A minibinder against a blue light sensor protein

The target was a blue light sensor protein from Alphaproteobacteria: MFRLLYVSTASASAAVALHETMRAILLVSDANNRRDGITGFLLSDGYVFVQVLEGPERNVQACFSRICADDRNRTPEVRDAGPATERLFPQWSMCGLNLSGRDNLLLRPGNIGFDLLGAAPGALLQHLQTLVHYHGPALIQAHAPLMRASV

The starting design was a 72-residue minibinder: MDEYLKKFMKHMKENYSDEELQNTLLDLFATYEYLLEQVSKIKDKEERKEFTEELKEAFKTEYEKIIKDFLS

Predicted structure:
């Protein structure tokens, strides 16, 4: 199993309509990731994208190559990549969280107190796991979670 | 910058009576102000200038799309 964590910034056109942008990304990602055995999580605060991709190494690297070619984000930078013994985000082929939605414009990164661009990779991964766990009802997803049946 | 927002709010209320449209445009302006703040933190002068111009064009395009969709 392979895990890749990257950050990027939204393009101008993506950022001014971020919720619609993220829904469009997640619809395409859900179909591709189910085919390729990829799971993960996509976060944005209105300017920064942070994403975790977990799955077979070739498929994760191919997925990241497509992300780097996507004009909806700028300057993707890998923050951590390597072998993993288990998935940290196994429930979704991809789900998302938009911290900059209408009700969340007052919850800018400074208000939540976490530095997405400056955090160490381990701390960033743990923060993403906390957000997914705490904000389940607010998650953007194309389909039901993959791991529901085992509970 | 508070004065800038006040001018936009006045313009909005004088030109658009639909409350949902007003709220949608106010959300866009707040998003734009947030993004300009993030761009101001970019250290590279040329990158900052280029992204600022891209934001202005993206804001104009999104503003016109919202108005067009409202009028259709």

The site on the target combined a helical stretch (Ala12, Ser13, Ala15, Val16 and Glu20), the strand residue Ala10, and loops carrying Ser11, Ala17, Asp45, Gly46, Tyr47, Arg74 and Arg102. The binder faced it with its second and third helices. All structures and outcomes here were computed by prediction, and none was measured in an assay. Each candidate carried one edit to the binder and was compared with the baseline, the best design up to that point.

Candidate 1. Glutamate in place of Phe51 removed a third-helix ring that lay against target Ser11, Ala12, Tyr47 and Arg74. With this edit, the binder was predicted to bind much as before. Glu51 formed a salt bridge with Arg74, while binder Glu47 lost its own and Leu55 left target Ala12, so gains and losses probably cancelled.

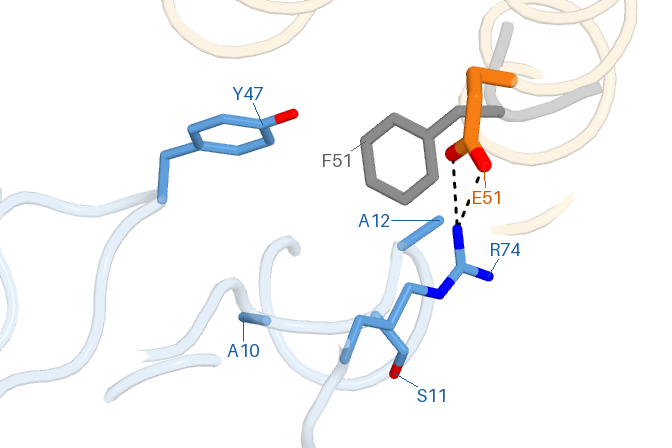
Glutamate (orange) in place of Phe51 (gray), with target Ser11, Ala12, Tyr47 and Arg74 in blue. The close-ups each come from a single predicted structure, whose polar contacts are dashed; a bond that most other predictions lack is treated as absent in the text.

Candidate 2. Phenylalanine in place of Thr31 enlarged a second-helix residue that grazed target Ala15 and Val16. The variant lost much of its predicted affinity. It could not be placed reliably on the target, perhaps because the ring lacked room.

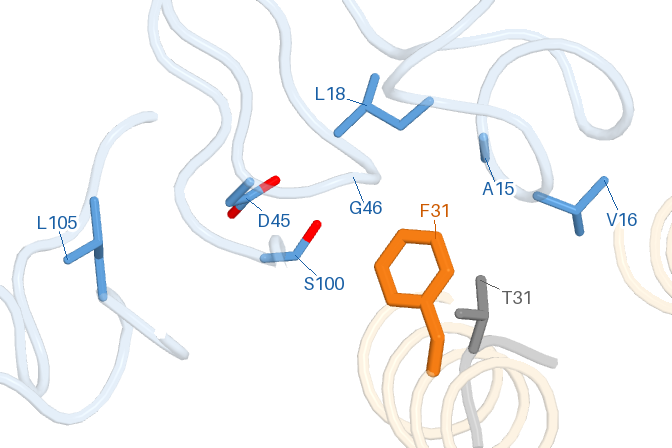
Phenylalanine in place of Thr31, with target Ala15, Val16, Asp45 and Gly46.

Candidate 3. Glutamine in place of Glu62 neutralized a third-helix residue resting on target Val16, near Glu20. The result was a better predicted binder, which became the baseline. Gln62 kept the Val16 contact, and binder Tyr34 gained packing against target Asp45. Relief of repulsion between the two glutamates was the likely reason.

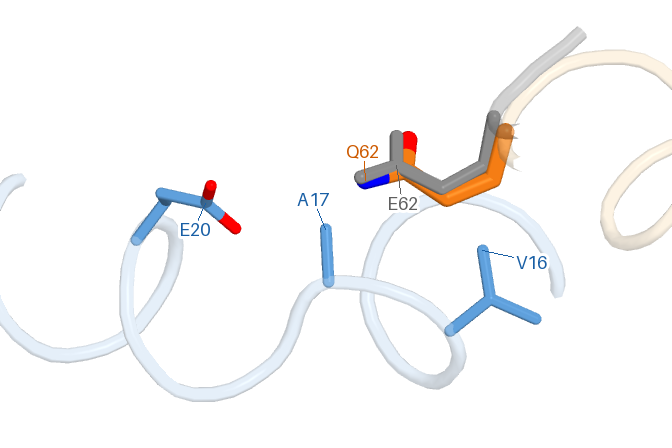
Glutamine in place of Glu62, with target Val16, Ala17 and Glu20.

Candidate 4. Lysine in place of Leu55 put a charge where the third helix met target Ala12. The prediction was sharply reduced binding. No dependable arrangement of the complex emerged, plausibly because a small nonpolar surface could not compensate a charge for its lost water.

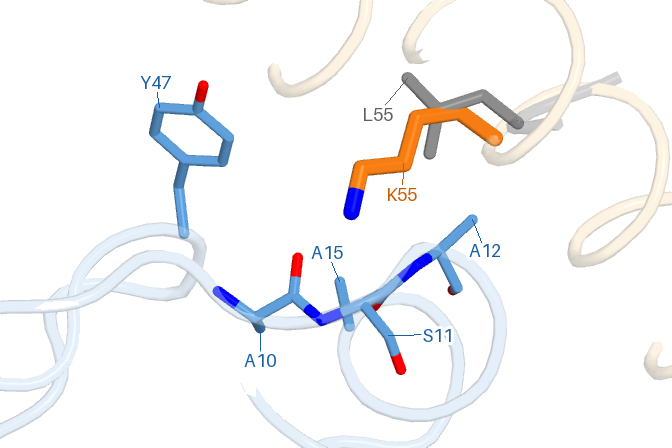
Lysine in place of Leu55, overlaid on the earlier design's pose, with target Ala12, Ala15 and Tyr47.

Candidate 5. Tyrosine in place of Phe51 added a hydroxyl to the ring touching target Ser11, Ala12, Tyr47 and Arg74. The edit was favorable for predicted binding and was carried forward. Tyr51 packed steadily only against Arg74, which gained a salt bridge from binder Glu54. Better engagement of that arginine may have supplied the advantage.

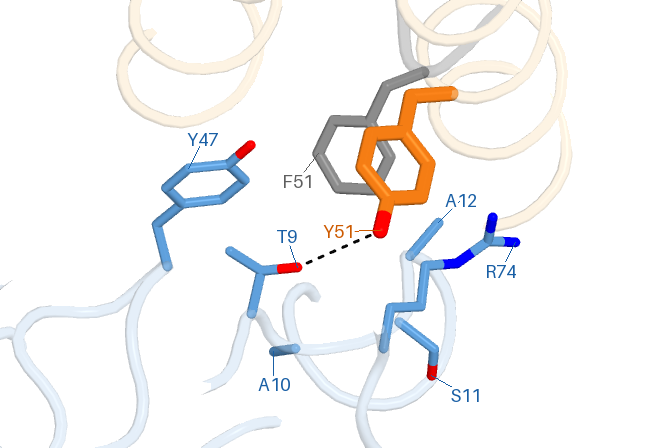
Tyrosine in place of Phe51, with target Ala10, Ala12, Tyr47 and Arg74.

Candidate 6. Arginine in place of Gln62 brought positive charge to the contact with target Val16. In the calculation it appeared neutral for binding, and glutamine stayed. Arg62 touched target Val16 and Ala17 and paired with Glu20. The cost of desolvating and ordering a long side chain may have offset that salt bridge.

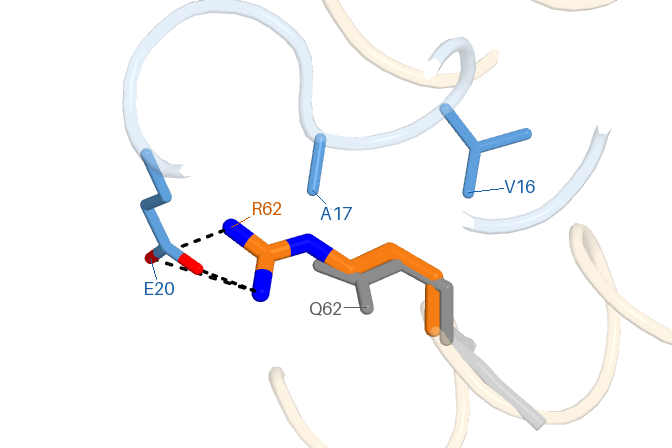
Arginine in place of Gln62, with target Val16, Ala17 and Glu20.

Candidate 7. Histidine in place of Tyr34 shrank a second-helix ring that covered target Gly46 and hydrogen-bonded to the backbone and side chain of Asp45. With histidine, the binder was expected to bind less avidly. His34 kept only the backbone bond, which apparently was not enough, even though binder Leu35 gained contact with target Val16.

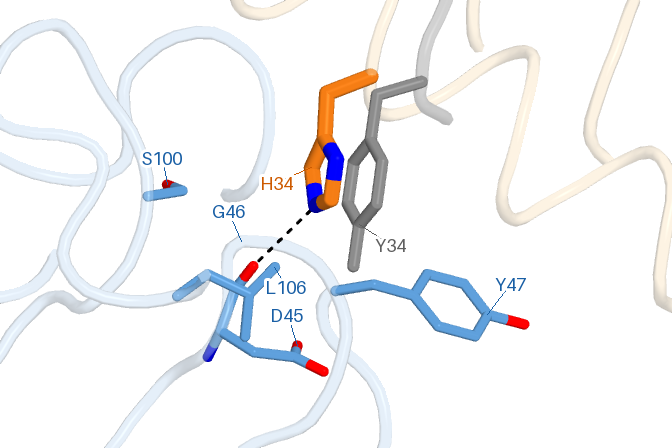
Histidine in place of Tyr34, with target Asp45, Gly46 and Tyr47.

Candidate 8. Valine in place of Ile67 shortened a third-helix residue with no persistent target contact. The variant kept its predicted affinity. Valine likewise stayed clear of the target, which probably explained the indifference.

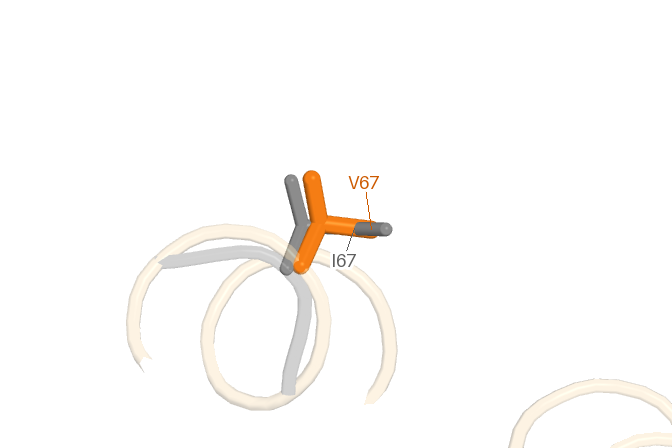
Valine in place of Ile67, with no target residue near enough to draw.

Candidate 9. Leucine in place of Tyr34 removed the ring and hydroxyl from the residue engaging target Asp45 and Gly46. The model returned a worse binder. Leu34 touched target Ser100 instead, and binder Thr31 and Leu35 met target Val16, but this packing seemingly could not replace the lost hydrogen bonds and ring contact.

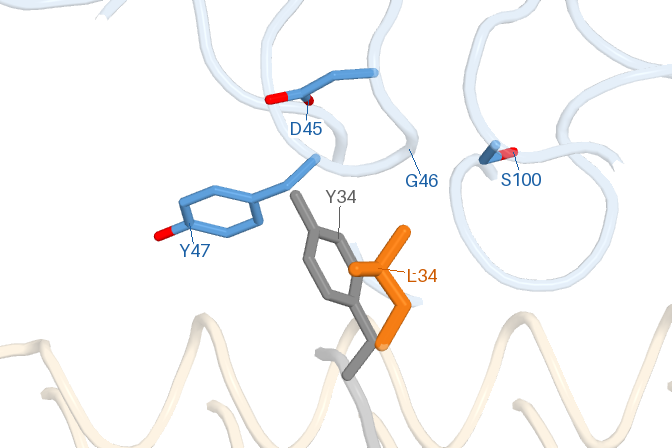
Leucine in place of Tyr34, with target Asp45, Gly46 and Ser100.

Candidate 10. Methionine in place of Leu35 altered a second-helix residue seated against target Ala15 and Tyr47. The prediction was greatly reduced binding. Met35 touched the same residues, so the contacts did not explain the loss, though leucine's branched shape may have mattered.

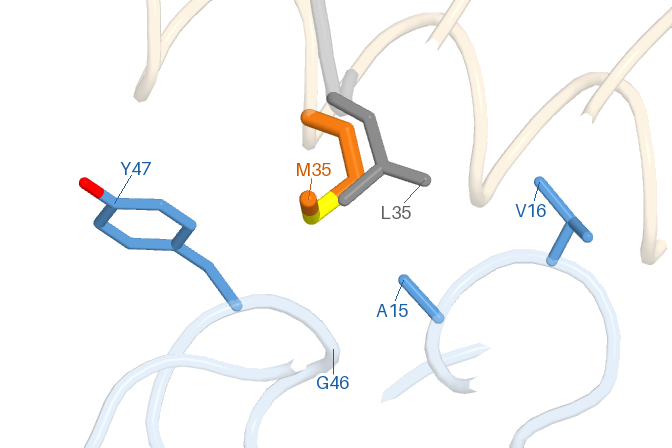
Methionine in place of Leu35, with target Ala15 and Tyr47.

Candidate 11. Leucine in place of Phe59 trimmed a third-helix residue that only brushed target Val16. The edit was favorable for computed binding and entered the baseline. Leu59 made equally marginal contact, leaving the gain unexplained at the interface. Packing within the binder was one possible cause.

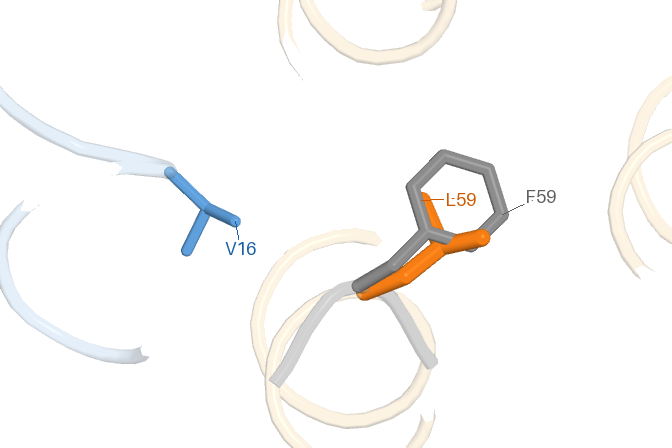
Leucine in place of Phe59, with target Val16.

Candidate 12. Glutamine in place of Tyr34 set a flexible amide where tyrosine bonded to the target's Asp45 backbone and lay over Gly46. By the calculation, it appeared to compromise binding. Gln34 found no lasting partner, although binder Thr31 met target Val16. Polarity alone seemed a poor substitute for tyrosine's rigid reach.

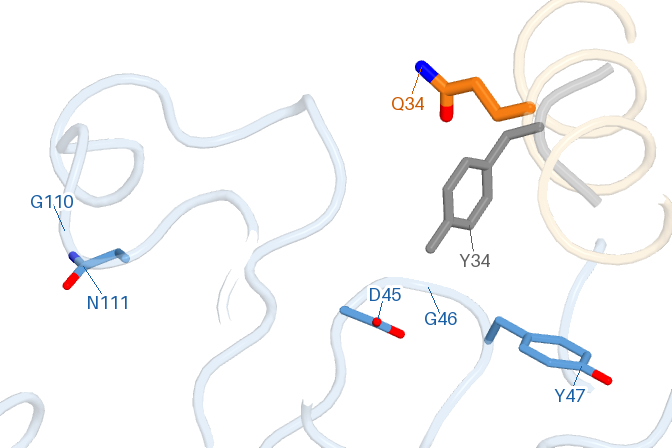
Glutamine in place of Tyr34, with target Asp45, Gly46 and Tyr47.

Candidate 13. Glutamine in place of Leu35 introduced a polar group at the contact with target Ala15 and Tyr47. With it, the binder was predicted to bind far less avidly. Its position on the target became uncertain, consistent with the cost of burying an amide without hydrogen-bond partners.

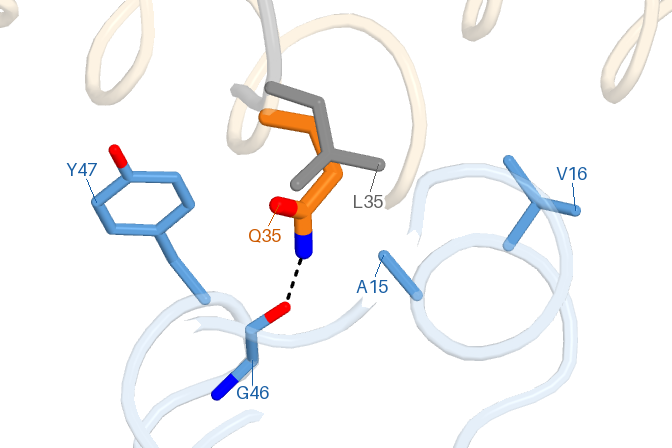
Glutamine in place of Leu35, with target Ala15 and Tyr47.

Candidate 14. Lysine in place of Gln38 added charge to a second-helix residue leaning on target Tyr47. The variant retained its modelled affinity. Lys38 made the same contact, suggesting that the side chain's hydrocarbon stem mattered more than its tip.

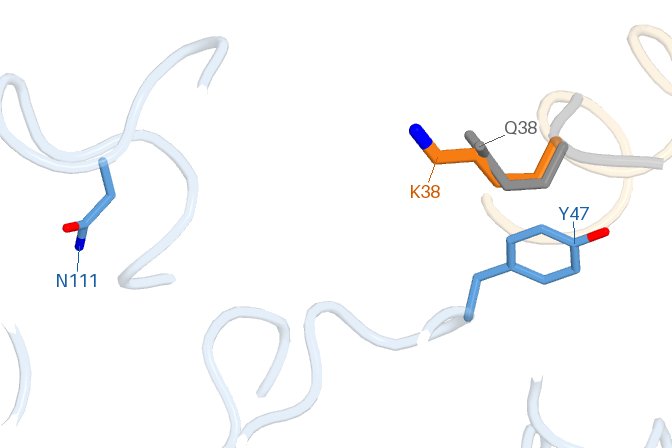
Lysine in place of Gln38, with target Tyr47 and Asn111.

Candidate 15. Tyrosine in place of Asn23 put a ring at a second-helix position with no regular target partner. The outcome was a poorer predicted binder. Tyr23 reached target Arg102, an added contact that left the decline unexplained.

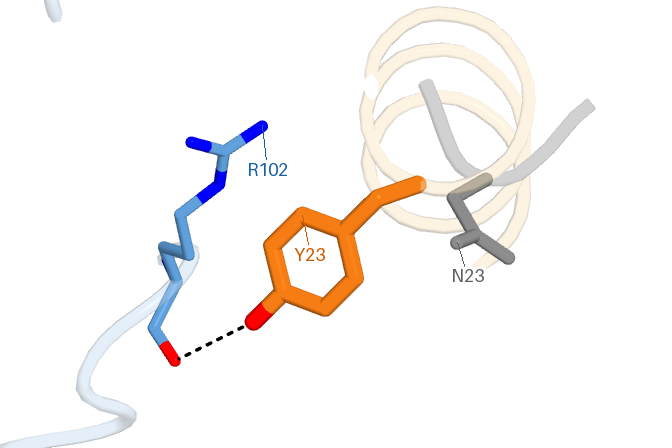
Tyrosine in place of Asn23, with target Arg102.

Candidate 16. Phenylalanine in place of Leu35 added bulk against target Ala15 and Tyr47. The prediction was reduced binding. Phe35 kept those partners and reached Ser11 and Ala12, while binder Leu28 met target Val16 and Tyr51 hydrogen-bonded to target Thr9. However, Tyr34 lost its bond to the target's Asp45 backbone, and Tyr51 lost its packing against Ser11 and its bond to the Ala12 backbone. The larger ring probably displaced both binder tyrosines.

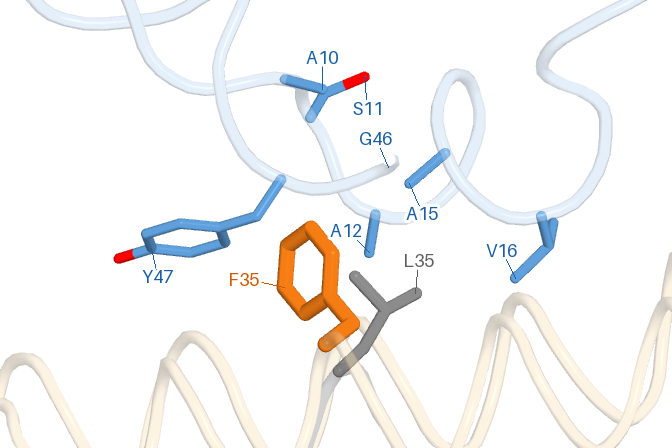
Phenylalanine in place of Leu35, with target Ser11, Ala12, Ala15 and Tyr47.

Candidate 17. Methionine in place of Gln38 offered a nonpolar side chain at the contact with target Tyr47. The edit was neutral for predicted binding. Met38 preserved the contact, again implying that the amide was dispensable.

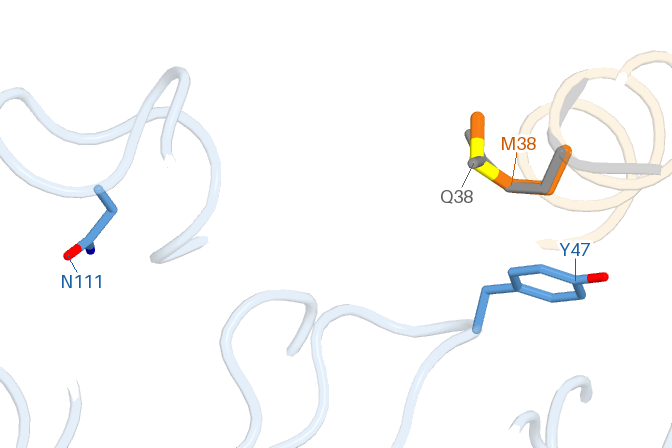
Methionine in place of Gln38, with target Tyr47 and Asn111.

Candidate 18. Histidine in place of Gln62 brought a ring to the contact with target Val16. In the model it appeared to weaken binding. His62 still touched Val16, now joined by binder Thr31, but Ala58 left target Ala12 and Lys65 lost its salt bridge to target Glu20. The ring may have shifted the third helix.

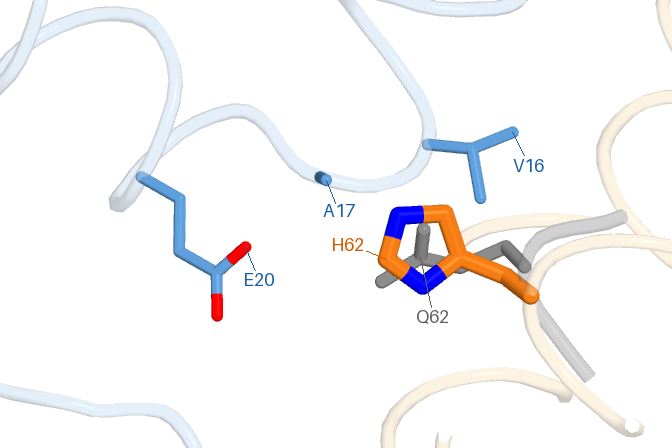
Histidine in place of Gln62, with target Val16, Ala17 and Glu20.

Candidate 19. Alanine in place of Val39 pared back a second-helix residue lacking sustained target contact. With alanine, the binder was expected to bind about as before, and the baseline stood. Ala39 also stayed off the target. Binder Tyr51 lost its bond to the target's Ala12 backbone, suggesting that this bond alone was not decisive.

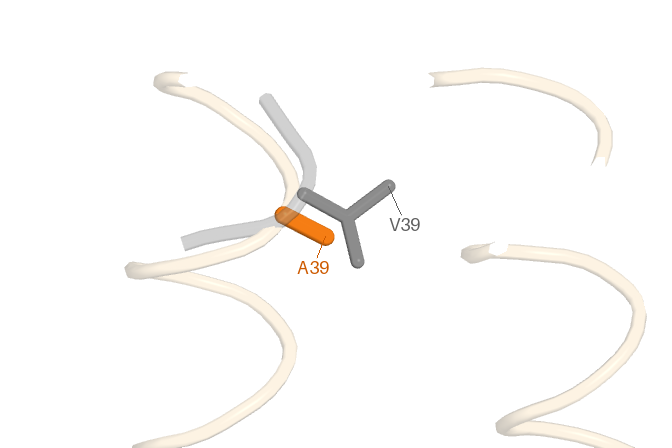
Alanine in place of Val39, with no target residue near enough to draw.

The best design carried glutamine in place of Glu62, tyrosine in place of Phe51 and leucine in place of Phe59: MDEYLKKFMKHMKENYSDEELQNTLLDLFATYEYLLEQVSKIKDKEERKEYTEELKEALKTQYEKIIKDFLS

It was predicted to bind far better than the start, with a confidently modelled interface. In that complex, binder Tyr51 hydrogen-bonded to the backbones of target Ala10 and Ala12 and lay against Ser11, Ala12, Tyr47 and Arg74.

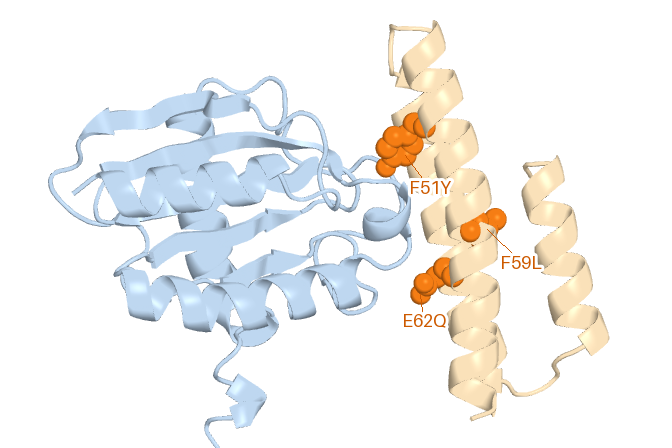
The final complex, with the target pale blue, the binder pale orange and side chains that differ from the start as orange spheres.

The predictions favored a closely fitted nonpolar center, with binder Leu35 against target Ala15 and Tyr47, and binder Leu55 and Ala58 against target Ala12. Beside it they favored tyrosine at binder positions 34 and 51, where a ring could pack while the residue hydrogen-bonded to target backbone. Around these, binder Glu50 and Glu54 paired with target Arg74, and binder Lys65 with target Glu20. Glutamine or arginine suited position 62, leucine was preferred to phenylalanine at 59, and glutamine, lysine and methionine served about equally at 38. The predictions disfavored phenylalanine at 31, lysine at 55, glutamate or histidine at 62, tyrosine at 23, and every replacement tried for Tyr34 or Leu35.